# Nanobody binding to a Ciceribacter Omp19-domain protein

The target is an alkaline proteinase inhibitor/outer membrane lipoprotein Omp19 domain-containing protein from Ciceribacter, possibly a single domain of it.

Target sequence: MTPGRLIPASASRIAWFLFAMTITLLSAKAAGAGPEQFVGRWNVQSGGTGECTVELRSERNDGRFVARATACTGALASVRAWKPVPRGLSLLGRDETVIVTFEPVRGILFGRLVDGTLVAMRRMHD

Starting nanobody (VHH): QVKLQQSGGGLVQPGGSLRLSCAASESISVFSAMGWYRQAPGNQRELVATISYGGSTYYADSVKGRFTISRDNAKNTVYLQMNNLEPGDTAVYYCNLRVWISWHNLASYWGQGTQVTVSS

The site lies mostly on the target's strands, where hydrophobic V105, I108, F110, L118 and A120 sit among polar Q45, E51, E103 and R112. The nanobody starts with CDR1 against target V105 and F110, CDR2 at target E103 and R112, and CDR3 reaching from target L118 to E51.

All structures and binding effects here are computed predictions, not experimental findings. Numbering is sequential along each chain and follows no antibody scheme. Every edit is to the binder, and each variant is built on and compared with the current lead, initially the starting nanobody.

## The target's V105 patch and E103

F31Y with R98N leaves predicted binding about the same, so the lead is unchanged. In CDR1, Y31 keeps the phenylalanine's packing on target V105 and F110 but loses I108. In CDR3, N98 touches target L118 as arginine does, suggesting that this contact needs no positive charge.

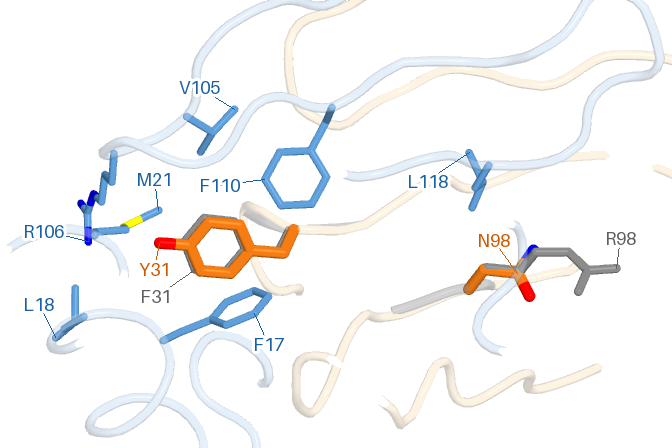
F31Y and R98N near target V105, F110 and L118, with the old binder laid onto the new pose (old side chains gray, new ones orange, target residues blue). Here and below, any dashes link polar atoms that lie close in one sampled model; some don't hold up in repeat predictions, and the text doesn't count them.

With S56H in CDR2, predicted binding is weaker. Histidine retains serine's hydrogen bond to target E103 and adds packing against it. The contacts do not explain the loss, though a bulky ring may fit this polar spot less well.

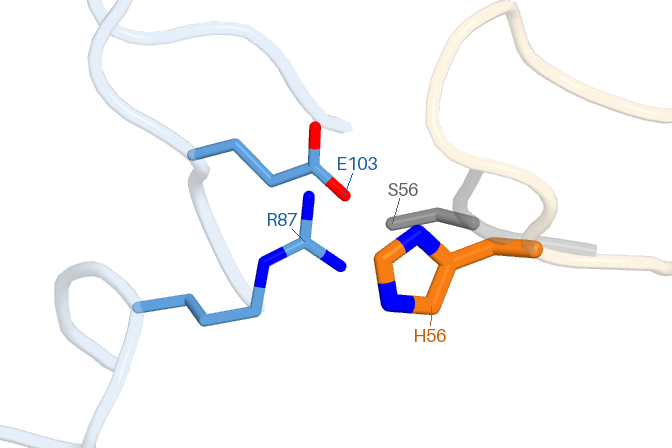
S56H beside target R87 and E103.

Together, S52I, T57S, Y58W and L106I score far below the current lead. In the lead, binder S52 hydrogen-bonds to target E103, Y58 rests on target R112, T57 grazes that arginine, and L106 covers target G47 and L118. The variant has no reliable modelled pose. Isoleucine cannot supply the serine's hydrogen bond, but any of the edits could contribute.

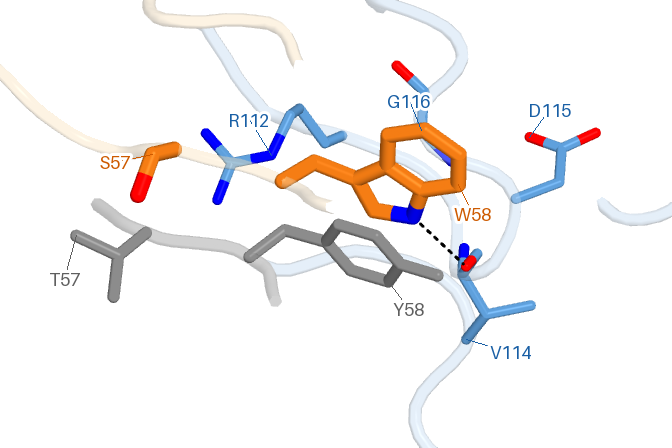
Y58W and T57S near target R112, V114, D115 and G116.

V30Y is predicted to diminish binding. Like valine, the tyrosine packs on target V105 and R106, and it adds a hydrogen bond to R106. One possibility is that a bond to this loop arginine, in competition with water, does not repay the cost of accommodating a large ring.

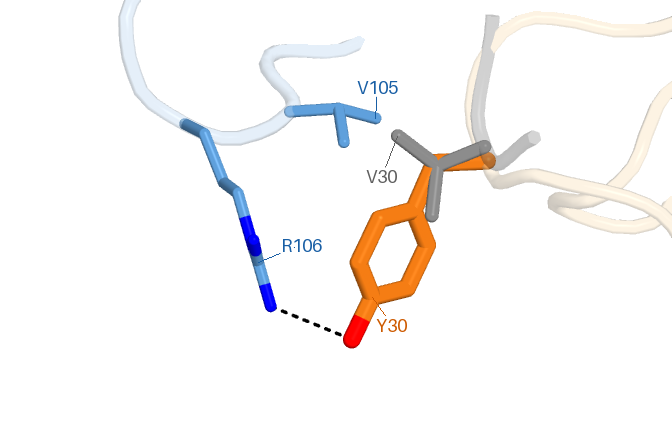
V30Y against target V105 and R106.

## The CDR3 tip and the CDR2 turn

The pair W103Y and L106Y is predicted to be very harmful, and its placement on the target is uncertain. Binder W103 normally spans target N43, V44, Q45, A120, M121 and R122, with a hydrogen bond to E51 and another from its backbone to Q45. Tyrosine may cover that surface poorly, or the ring at binder 106 may crowd target G47 and L118.

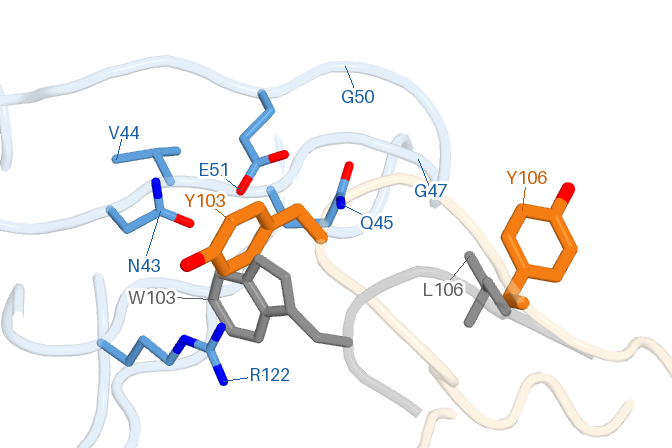
W103Y and L106Y laid onto the earlier design's pose, near target N43, Q45, G47, E51 and R122.

G54H with G55V is predicted to be harmless but brings no gain, and is not kept. Binder G54 only brushes target R87 and E103, whereas H54 packs on E103 and V105. Neither residue at binder 55 makes a lasting contact. This turn appears to have room for side chains.

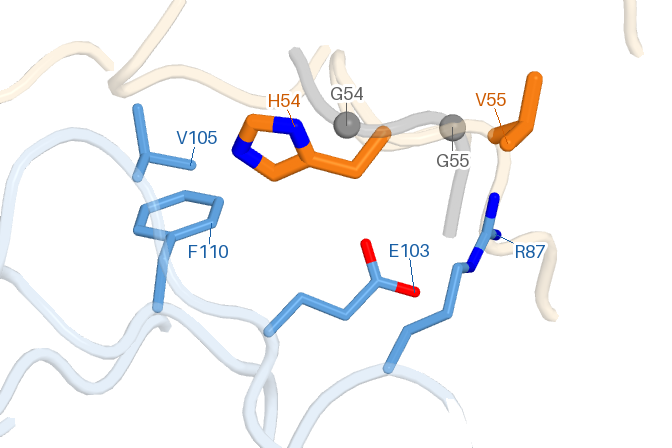
G54H and G55V near target R87, E103, V105 and F110.

## Around target L118 and R112

Predicted binding is stronger with A33Y and R98K, and this variant becomes the current lead. Both positions pack on target L118 before and after, so the contacts leave the gain unexplained. Tyrosine could bury more of the leucine, or the slimmer lysine could fit better beside it.

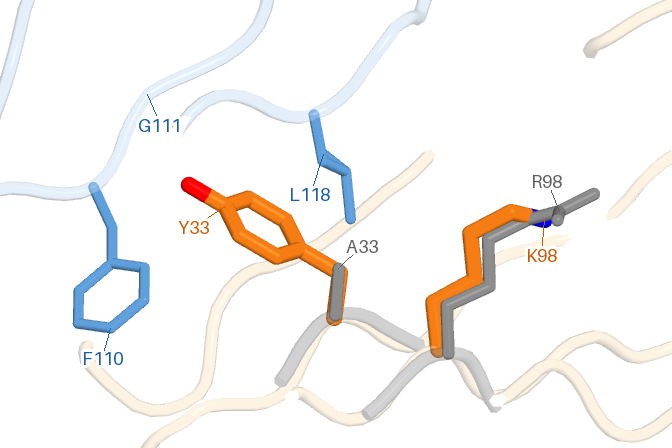
A33Y and R98K beside target F110, G111 and L118.

Combining T50Y, S56R, W103P and H104N makes predicted binding much weaker, with no dependable pose. In the lead, binder T50 lightly touches target R112, and H104 skims target Q45, G48 and E51. Proline removes the broad indole of W103 and constrains the backbone, while arginine replaces the serine bonded to target E103. Either change is a plausible cause, but neither is isolated.

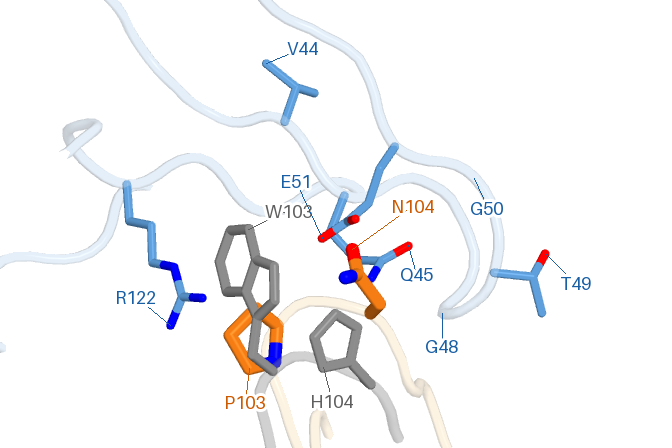
W103P and H104N laid onto the earlier design's pose, near target V44, Q45, E51 and R122.

A variant carrying V30I, F31V, Y33N and S52Y scores below the current lead. Binder I30 loses steady contact, and V31 keeps only target F110, giving up V105 and R106. N33 stays on target L118 and bonds to the G116 backbone. Y52 packs on target G111, R112 and L118, and binder T50 gains a bond to R112, but both CDR2 hydrogen bonds to target E103 disappear. The new contacts apparently fail to make up for those lost.

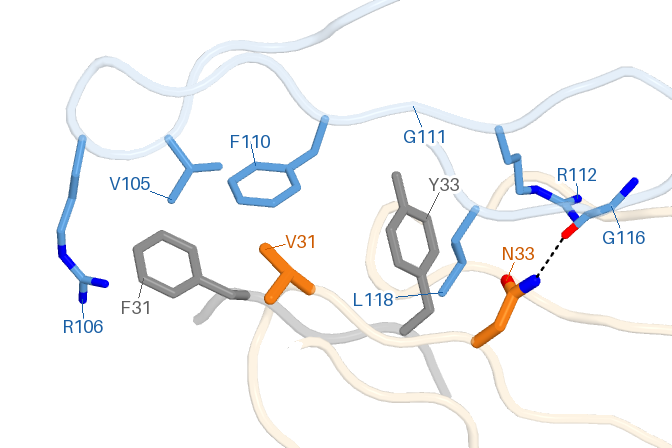
F31V and Y33N among target V105, R106, F110, G116 and L118.

Y33W, S56D, Y58H and H104L are together predicted to diminish binding sharply. Binder W33 extends from target L118 to G111 and R112, H58 stays on R112, and T50 gains a bond to it. However, D56 loses the hydrogen bond to target E103 and brings like charges close together. L104, replacing a lightly engaged histidine, presses a nonpolar group on target E51. These mismatches with the two glutamates may outweigh the added packing.

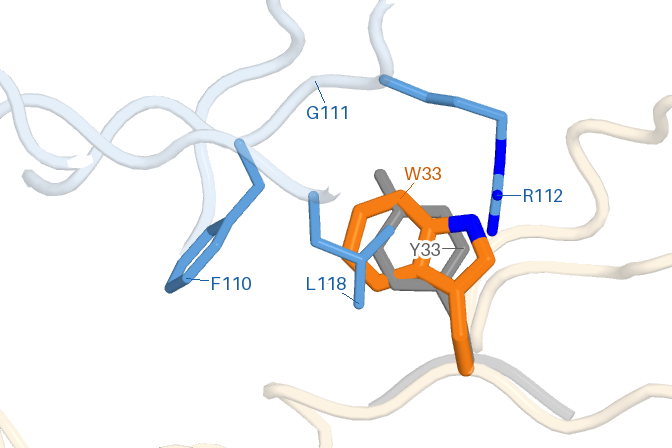
Y33W against target F110, G111, R112 and L118.

T50Y plus W100N scores far below the current lead, and no convincing pose emerges. Binder W100 lies across target Q45, G48, F110, L118, V119 and A120, a largely nonpolar surface that a small amide is unlikely to cover. Tyrosine at binder 50 may also crowd target R112, which threonine only grazes.

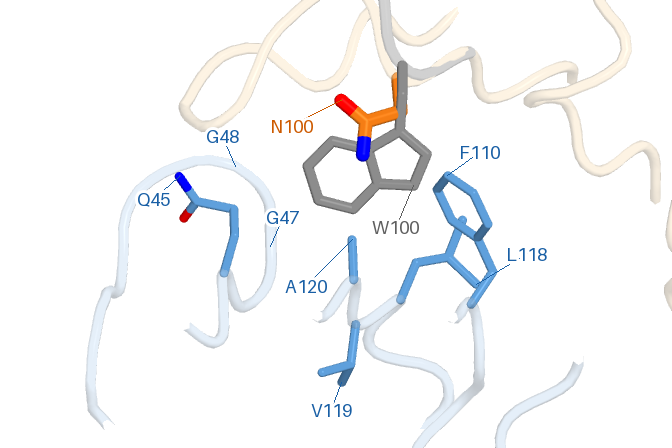
W100N laid onto the earlier design's pose, near target Q45, F110, L118, V119 and A120.

## The CDR3 flank and neighbouring loops

L106V is predicted to boost binding and is carried forward. Valine keeps leucine's contacts with target G47 and L118. Elsewhere, binder Y33 gains packing on target G111 and hydrogen bonds to the backbone of F110 and G111. The shorter side chain may let the nanobody settle more closely onto the strands.

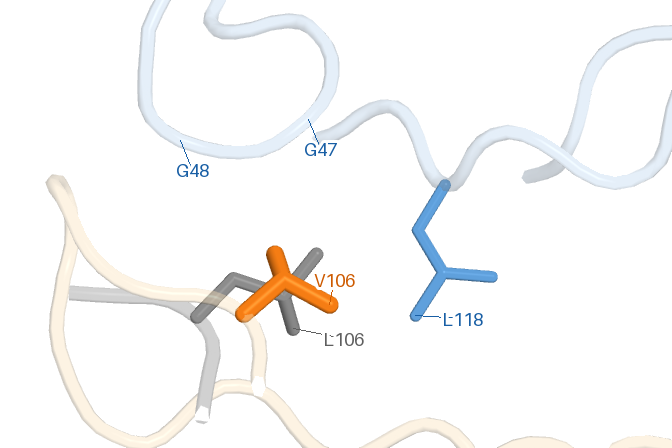
L106V beside target G47, G48 and L118.

Adding G54L and H104N makes little difference to predicted binding, and the lead stands. Binder 54 trades a backbone hydrogen bond to target R87 for packing on E103. N104 turns a glancing contact with target Q45 into a hydrogen bond, and binder W103 gains packing on target V44 and E51. The gains and losses may roughly cancel.

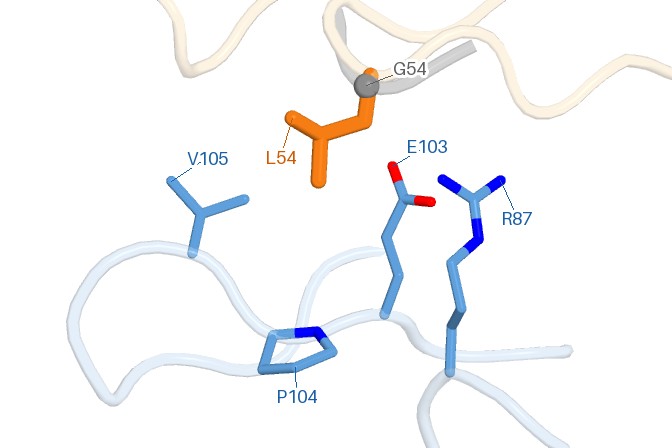
G54L near target R87, E103, P104 and V105.

Y33K is predicted to be severely harmful, leaving the pose unresolved. The tyrosine packs on target G111, R112 and L118 and bonds to the F110 and G111 backbone. Lysine would put a positive charge between a leucine and an arginine, a likely poor match.

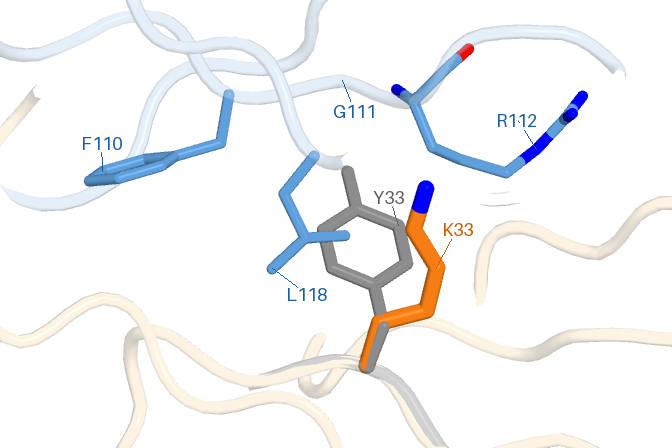
Y33K laid onto the earlier design's pose, near target F110, G111, R112 and L118.

I28V, Y33A, G54L and W100F together score above the current lead and replace it. Binder F100 preserves the tryptophan's contacts with target Q45, F110, L118, V119 and A120. A33 packs only on target R112, L54 trades the R87 bond for light contact around target P104, and position 28 still has no steady contact. Binder S56 loses its bond to target E103, and Y58 leaves R112. Meanwhile, binder F31 gains target I108, and framework residues Y37 and L47 reach target D115. Smaller side chains at 33 and 100 may allow this reseating, though no edit can be credited alone.

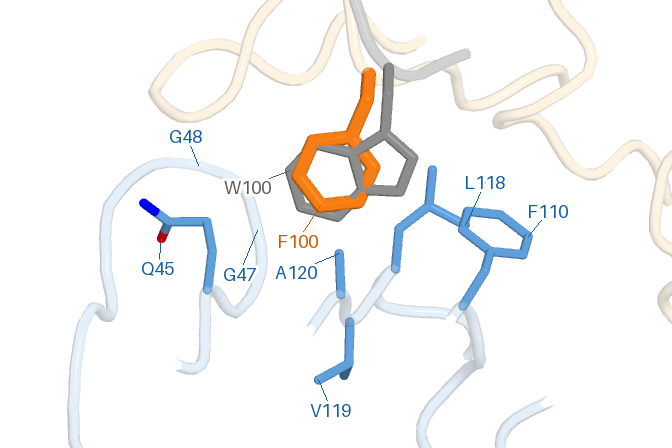
W100F against target Q45, F110, L118, V119 and A120.

## The resulting complex

This last variant is the best overall, with a confidently modelled interface and far stronger predicted binding than the start. It carries I28V, G54L, R98K, W100F and L106V, with position 33 back to alanine.

Final nanobody: QVKLQQSGGGLVQPGGSLRLSCAASESVSVFSAMGWYRQAPGNQRELVATISYLGSTYYADSVKGRFTISRDNAKNTVYLQMNNLEPGDTAVYYCNLKVFISWHNVASYWGQGTQVTVSS

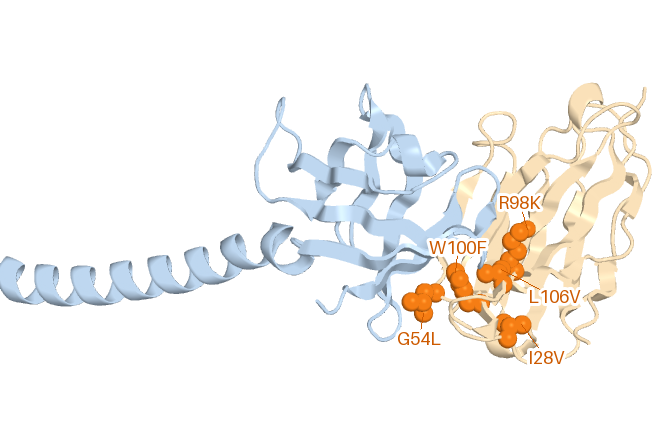
The whole final complex, with the target pale blue, the binder pale orange and side chains that differ from the start as orange spheres.

## What this target wants

The predictions favor an aromatic-rich CDR3: phenylalanine or tryptophan at binder 100 over target F110, L118 and A120, and W103 reaching target Q45 and E51. Beside them, compact V106 and the chain of K98 pack on target L118. In CDR1, V30 and F31 suit the target's V105 patch, while position 33 accepts alanine or tyrosine, depending on its neighbours.

In CDR2, small hydroxyl side chains are favored, with S52 bonding to target E103 and T50 and S56 to target R112. Binder Y58 and framework Y37 and L47 extend the interface to target V114 and D115.

The clearest things to avoid, each predicted to weaken binding alone, are K33, Y30 and H56. Replacing W103, making position 100 small and polar, or putting an acid near target E103 also looks risky, although that evidence comes only from combined edits.